# Tuning a minibinder against a Roizmanbacteria protein

The target is a DNA polymerase III delta N-terminal domain-containing protein from Candidatus Roizmanbacteria, possibly just one domain of it.

Target sequence: MIPLILIAKKDEEIKSFLKNYIVNNNFTRDRIFEIYPLKNEILISQIREIRKELMISSSLQRLFIIYNFDKATMEAQNAFLKSLEEGASKNQFLLTVENQHLLQQTIRSRSNLLNLRKPEYNPKNNDKDILFLKKLAGSTNFSFLSDPTLERVSREEAINFINTLILYYRSKLIQNPKYAAVLKRALSLKSLLESNNLNPQLCVDNLLIFIFKTFRMKE

Starting minibinder, 88 residues: MNIYEKIVFKFMLSQMADIVDEVGDEEEIKEITKDFLKYLKKRGYPFDKKAFLESAKELAGFSPDEEVNKEKFEKFLEMLEEVEEEEE

A model of the two together, with the target as the first chain:
């Protein structure tokens, strides 16, 4: 599985995400391995203990959580890369960081990044977009794709809408794990749109249909 | 369409296939499919069943269980063609 990097400054954001993640992926306590910094560092010896655990054959999926991995020594980061290349597909890694730029680019490029930091969210600034998102969650047809405010969107307008959507659903993550799936899709589409000459209207439409599916389908 | 646009469009069609499969009512399925066809025409997105099936084979790492998704995907593309023919 691809590692997940959680970017957050506050323990509350991490704890809330992890609680939902563990439940939604059915990890029992005996399959969760947590590593904390020792004296403000993640040491290579701690990564070596993880590698020993990986050599033990397991038919069940295991979760390895490394807190504050941006405090890992360069040696520890290199040892972790070696563990990823050895490819235990049943082991999920979850790394928490405050500053993703302290990680080697090779680790970031092999991982899914999720920014949990909350910029100060002010719903009054984006009332029309938020009202639209509320209506979308209750929709029974595709009339939302014909809304004039979201037709012929420019690249800038698409990015702004996706950013508003991310802030809105991030504020609601505690209420329903379905919002995590929406955030993952939105971040992926934003990344594609920012790095490629991708049709901005197609990105918005894809995201709207995904949200419609997510809230219409039970479970 | 470039390769990234094909990936995004395939994801969209896969989501539509899941929606249609979850809906059990035949009349609701037809209404959803007609609405989606109107949307495709309004946006000017190309619809070519053969081209989309070929691109799906090229999209490594984004396919769920290919046998299950392929059957749903093909069925949804057939519904789109059928509804399009009924209009003209």
């Amino acid at each position: 599985m691809i590692p997940l990097i959680l970017i957050a400054k506050k323990d509350e954001e991490i704890k809330s995400f992890l609680k939902n993640y563990i439940v939604n992926n059915n990890f029992t306590r005996d399959r969760i391995f947590e590593i904390y910094p020792l004296k403000n560092e993640i040491l290579i010896s701690q990564i070596r203990e993880i590698r020993k655990e990986l050599m033990i054959s397991s038919s069940l999926q295991r979760l390895f959580i490394i807190y504050n991995f941006d405090k890992a020594t360069m040696e520890a980061q290199n040892a972790f890369l070696k563990s990823l290349e050895e490819g235990a597909s049943k082991n999920q890694f979850l790394l928490t960081v405050e500053n993703q730029h302290l990680l080697q680019q090779t680790i970031r490029s092999r991982s899914n990044l999720l920014n949990l930091r909350k910029p100060e969210y002010n719903p009054k600034n984006n009332d029309k977009d938020i009202l639209f998102l509320k209506k979308l969650a209750g929709s029974t047809n595709f009339s939302f794709l014909s809304d004039p405010t979201l037709e012929r969107v420019s690249r800038e307008e698409a990015i702004n809408f996706i950013n508003t959507l991310i802030l809105y659903y991030r504020s609601k993550l505690i209420q329903n794990p379905k919002y995590a799936a929406v955030l993952k899709r939105a971040l992926s589409l934003k990344s594609l749109l920012e790095s490629n000459n991708l049709n901005p209207q197609l990105c918005v439409d894809n995201l709207l249909i995904f949200i419609f599916k997510t809230f219409r389908m039970k479970e | 369409m470039n390769i990234y646009e094909k990936i995004v469009f395939k994801f969209m069609l896969s989501q539509m296939a899941d929606i249609v499969d979850e809906v059990g009512d035949e009349e609701e399925i037809k209404e959803i499919t007609k609405d989606f066809l109107k949307y495709l025409k309004k946006r000017g997105y190309p619809f070519d069943k053969k081209a989309f099936l070929e691109s799906a084979k090229e999209l490594a790492g984004f396919s769920p269980d290919e046998e299950v998704n392929k059957e749903k995907f093909e069925k949804f593309l057939e519904m789109l063609e059928e509804v399009e023919e009924e209009e003209e």

All structures and binding effects here come from computation, with none measured in a laboratory.

## The site

The binder's first helix lies along the target from Leu192 to Met217, crossing Leu202, Asn206 and Ile209. Its second helix meets the target's Phe142, Leu145 and Asp205. Each round mutates the current lead, initially the starting design, and is judged against it.

## Helix 1 and the surface around Leu202

Round 1. How is binding expected to shift if the binder takes on p.Glu5Asp/p.Ser55Thr?

Prediction: It probably stays about the same, so the lead stands. In helix 1, the shorter Asp5 no longer reaches the target's Leu198 but still touches Leu202 and hydrogen-bonds to the Asn199 backbone, which may be enough. Position 55, in helix 3, stays clear of the target.

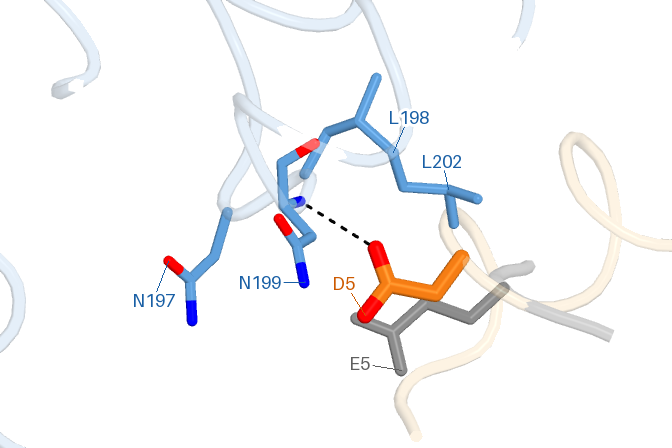
Binder p.Glu5Asp, old side chain gray and new orange, with target Leu198, Asn199 and Leu202 in blue and the old binder overlaid on the new pose. In every panel, a dashed line is a polar contact in that particular model; the discussion ignores those that don't recur across predictions.

Round 2. Could p.Ile19Trp/p.Tyr45Ala give the binder a tighter modelled hold?

Prediction: No, a looser one. Trp19 keeps isoleucine's contacts with the target's Phe212 and Lys213 and adds Phe142 and Met217, while Ala45 gives up the loop tyrosine's hydrogen bonds to Leu202 and Asp205. The binder's Asp18, Ile32 and Lys42 also lose contacts, so the bulky tryptophan may be disturbing the fit.

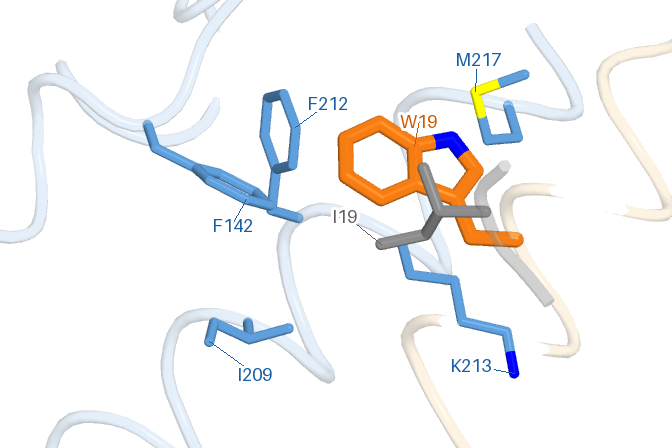
Binder p.Ile19Trp beside target Phe142, Phe212, Lys213 and Met217.

Round 3. Does p.Tyr4Phe/p.Glu5Ile enhance computed affinity over the current lead?

Prediction: No, it diminishes it. Phe4 trades the target's Leu192 for Leu198. Ile5 only grazes Leu202, and its side chain cannot hydrogen-bond to Asn199. The binder's Asn2 also lets go of Asn197, suggesting that the start of helix 1 sits less securely.

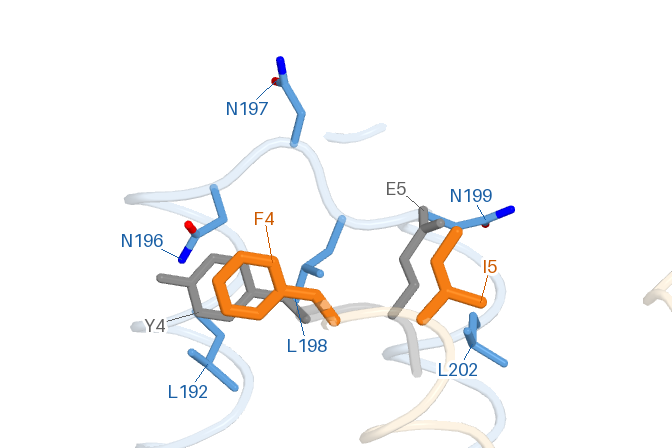
Binder p.Tyr4Phe/p.Glu5Ile near target Leu192, Leu198, Asn199 and Leu202.

Round 4. Is the p.Val8Phe/p.Met12Ile variant predicted to bind more strongly?

Prediction: No, it appears comparable, and the lead is unchanged. Phe8 keeps valine's neighbors, including the target's Leu189, Leu198 and Leu202, and reaches Cys203. Ile12 stays against Asn206 and Ile209 but leaves Leu202. New hydrogen bonds elsewhere may offset contacts lost near the binder's N-terminus.

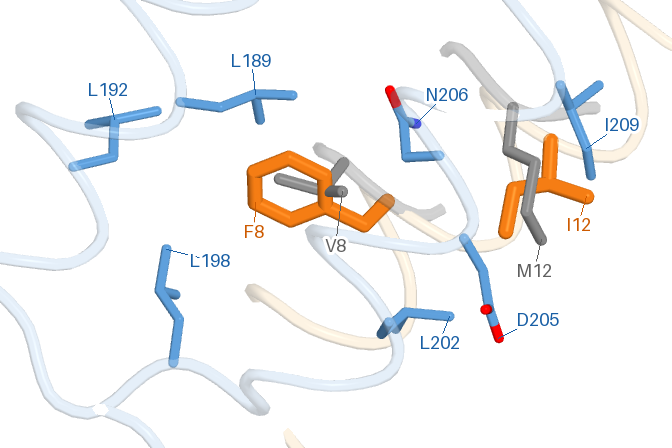
Binder p.Val8Phe/p.Met12Ile among target Leu189, Leu202, Asn206 and Ile209.

Round 5. How does p.Met16Glu/p.Tyr45Phe look for modelled binding?

Prediction: Very poor; binding deteriorates sharply, and the variant cannot be placed reliably on the target. In the lead, Met16 rests against the target's Phe142 and Ile209, an oily spot where a charged glutamate would plausibly be costly. Phe45 also lacks tyrosine's hydrogen-bonding hydroxyl, and the two effects cannot be separated.

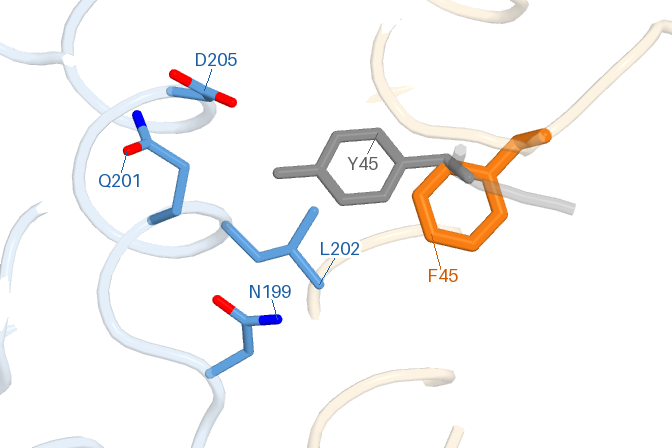
Binder p.Tyr45Phe near target Gln201, Leu202 and Asp205.

## From Lys213 to the second helix

Round 6. How is binding expected to shift with p.Gln15Glu/p.Glu22Val?

Prediction: It probably does not shift, and the lead stays. Glu15 keeps glutamine's contacts with the target's Phe210 and Lys213 and adds salt bridges to Arg185 and Lys213. Val22 touches Met217, as glutamate did. The bridges may bring little because charged groups must shed water to pair.

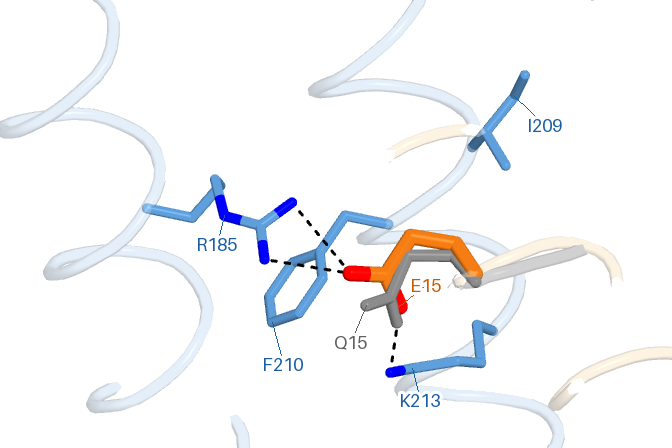
Binder p.Gln15Glu with target Arg185, Phe210 and Lys213.

Round 7. Could p.Ile19Arg/p.Asp35Ser tighten the predicted hold?

Prediction: No, it is far looser, with no dependable binding arrangement. Ile19 normally lies against the target's Phe212 and Lys213, where arginine would bring a positive charge to a partly oily, already positive surface. In helix 2, the smaller Ser35 might also forfeit aspartate's contact with Phe142.

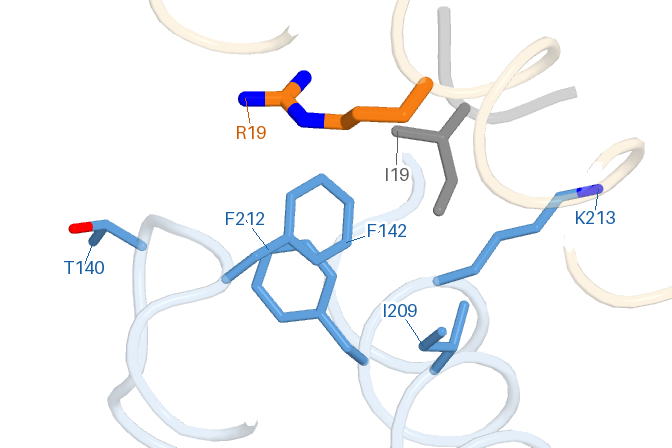
Binder p.Ile19Arg near target Phe142, Phe212 and Lys213.

Round 8. Does p.Val8His/p.Arg43Tyr raise computed affinity?

Prediction: No, it is comparable, so neither mutation is kept. His8 loses the target's Leu189 but holds Leu198, Leu202 and the backbone hydrogen bond to Asn206. Tyr43, in helix 2, still touches Gln201 but drops arginine's links to Leu145 and Asp205. New hydrogen bonds from helix 1 to Asn206 may compensate.

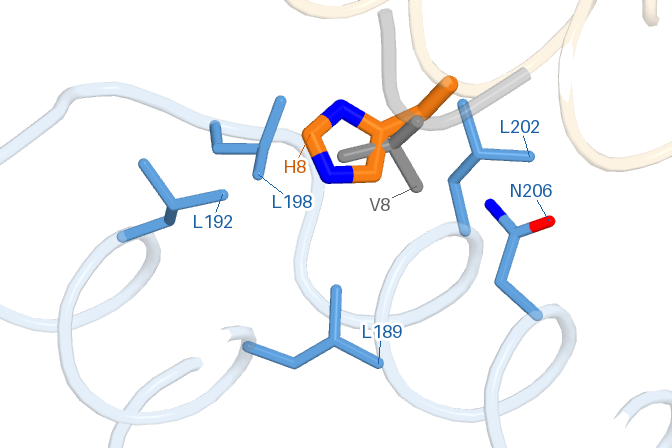
Binder p.Val8His with target Leu189, Leu198, Leu202 and Asn206.

## The loop around Asn199

Round 9. Is p.Glu5Ile/p.Met12Ala predicted to bind more strongly?

Prediction: No, it appears to bind far more weakly, and its position on the target is uncertain. Ile5 cannot supply the side-chain hydrogen bond to the target's Asn199, and alanine is probably too small to fill Met12's place against Leu202, Asn206 and Ile209. The steeper fall than in round 3, which shared Ile5, hints that position 12 needs bulk.

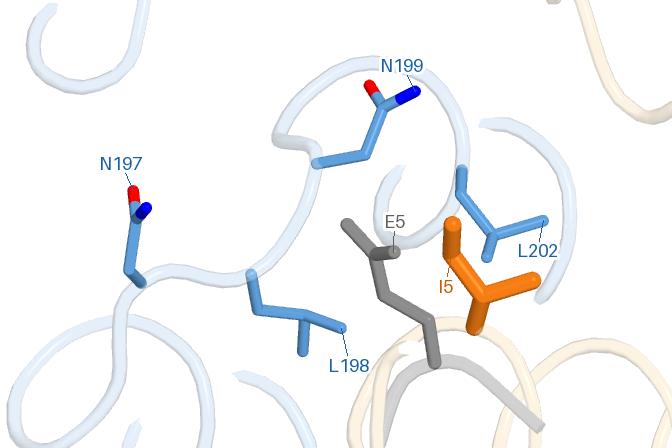
Binder p.Glu5Ile near target Leu198, Asn199 and Leu202, with the variant overlaid on the earlier design's pose.

Round 10. How does p.Glu5Lys/p.Lys42Gly look for modelled binding?

Prediction: Poor; binding deteriorates. Lys5 reverses the charge and loses its footing on the target's Leu198, Asn199 and Leu202. Gly42 removes a salt bridge to Glu151, and glycine may also loosen helix 2. The binder's nearby Tyr45 loses its hydrogen bonds too.

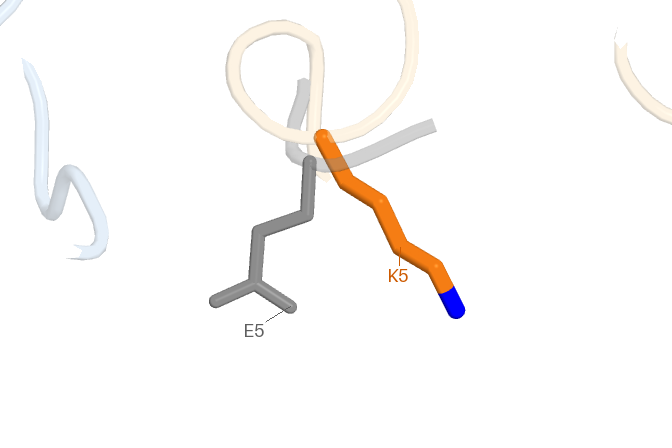
Binder p.Glu5Lys, with the old binder overlaid on the new pose and no target residue close enough to draw.

## The surface around Asn206

Round 11. How is binding expected to shift with p.Gln15Met/p.Asp48Ser?

Prediction: It probably holds level, leaving the lead in place. Met15 keeps the target's Phe210 and Lys213 and extends to Asn206 and Ile209, while loop position 48 stays out of the interface. Together with round 6, this suggests position 15 accepts long side chains of varied chemistry.

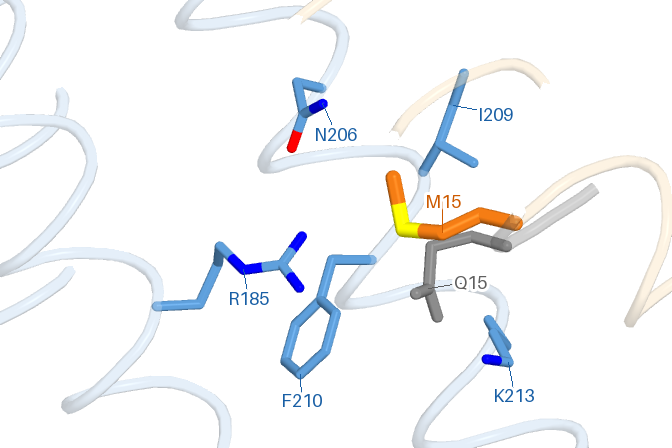
Binder p.Gln15Met among target Asn206, Ile209, Phe210 and Lys213.

Round 12. Could p.Phe11Gln/p.Tyr45His give a tighter modelled hold?

Prediction: Yes, a much tighter one, and this variant becomes the current lead. Phe11 only brushed the target's Arg185 and Asn206, whereas Gln11 hydrogen-bonds to Asn206. The binder's Gln15 also gains hydrogen bonds to Arg185 and the Asn206 backbone. An amide plausibly suits this polar patch better than a ring, though neither mutation is tested alone.

His45 makes no lasting contact with the target. Tyr45's hydrogen bonds therefore look dispensable, and losing them cannot by itself explain the earlier setbacks.

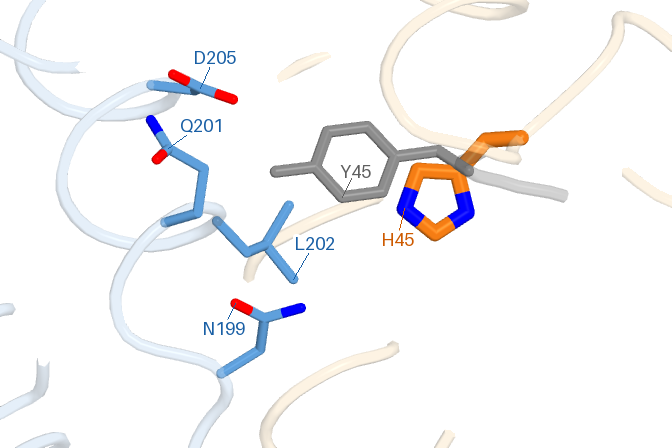
Binder p.Tyr45His near target Gln201, Leu202 and Asp205.

## Both helices, from Ser146 to Arg216

Round 13. Does p.Glu28Leu/p.Lys42Met enhance computed affinity over the current lead?

Prediction: No, it diminishes it. Helix 2 gives up its salt bridges to the target's Arg216 and Glu151. Leu28 merely skims Thr140, and Met42 leans against Ser146. Oily side chains seem a poor exchange at these polar spots.

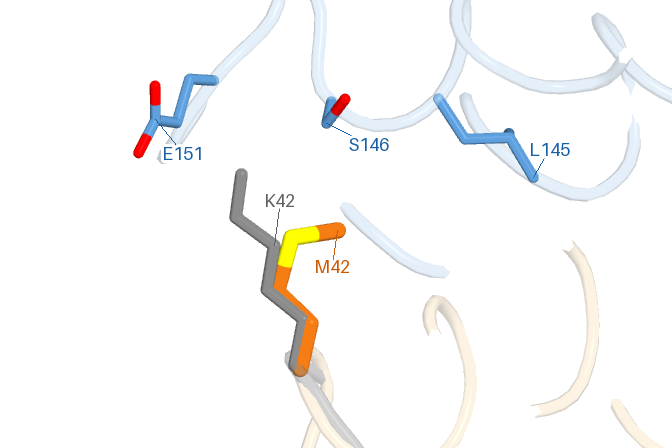
Binder p.Lys42Met with target Leu145, Ser146 and Glu151.

Round 14. Is p.Glu5His/p.Met16Ile predicted to bind more strongly?

Prediction: No, it appears to bind more weakly. His5 still touches the target's Leu202 but loses Leu198 and the Asn199 hydrogen bond. Ile16 keeps Ile209 but misses Phe142, perhaps for lack of methionine's reach. Fresh contacts from the binder's Ile19 and Phe36 apparently fail to make up the difference.

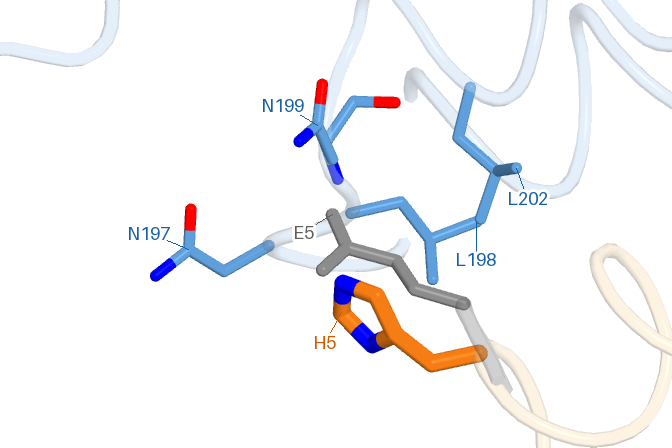
Binder p.Glu5His near target Leu198, Asn199 and Leu202, with the old binder overlaid on the new pose.

Round 15. How does p.Met12Ile/p.Lys42Arg look for modelled binding?

Prediction: Promising; binding improves, and both mutations join the lead. Ile12 touches the same target residues as methionine: Leu202, Asp205, Asn206 and Ile209. Arg42 exchanges the Glu151 salt bridge for a hydrogen bond to Ser146. A less flexible side chain at 12 or the new bond could help, but the contacts do not settle why the pair does better.

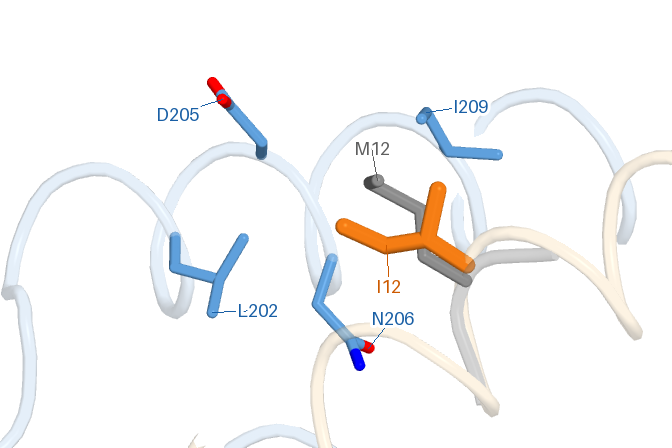
Binder p.Met12Ile against target Leu202, Asp205, Asn206 and Ile209.

## What this target wants

The best design carries p.Phe11Gln/p.Met12Ile/p.Lys42Arg/p.Tyr45His. It has a confidently modelled interface and is predicted to bind far better than the start.

Final sequence: MNIYEKIVFKQILSQMADIVDEVGDEEEIKEITKDFLKYLKRRGHPFDKKAFLESAKELAGFSPDEEVNKEKFEKFLEMLEEVEEEEE

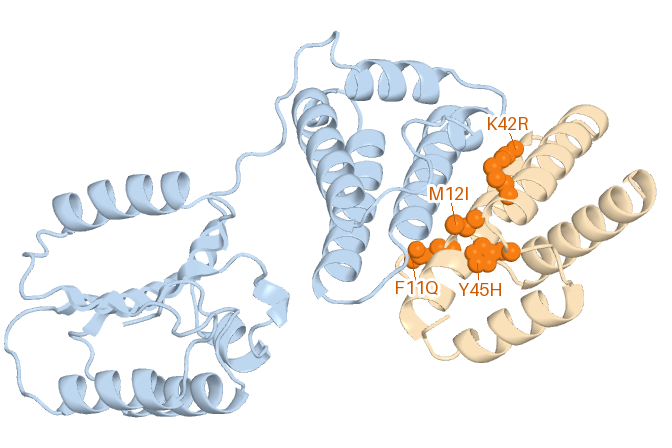
The final complex, target pale blue and binder pale orange, with side chains that differ from the start as orange spheres.

Because mutations come in pairs, preferences at single positions are inferences. The predictions favor a hydrophobic stripe on binder helix 1: isoleucine or methionine at 12 against the target's Leu202 and Ile209, methionine at 16 reaching Phe142, and isoleucine at 19 against Phe212.

Around that stripe, they favor polar partners: an acid at binder position 5 for the target's Asn199 backbone, glutamine at 11 for Asn206, glutamate at 28 for Arg216, and a positive side chain at 42 near Ser146 and Glu151. Histidine at 45 accompanies the largest gain despite staying off the target, and positions 8 and 15 appear tolerant.

The predictions argue against replacing the acid at 5 with a neutral or positive residue, shrinking 12 to alanine, putting charge at 16 or 19, crowding 19 with tryptophan, or stripping the charges from 28 and 42.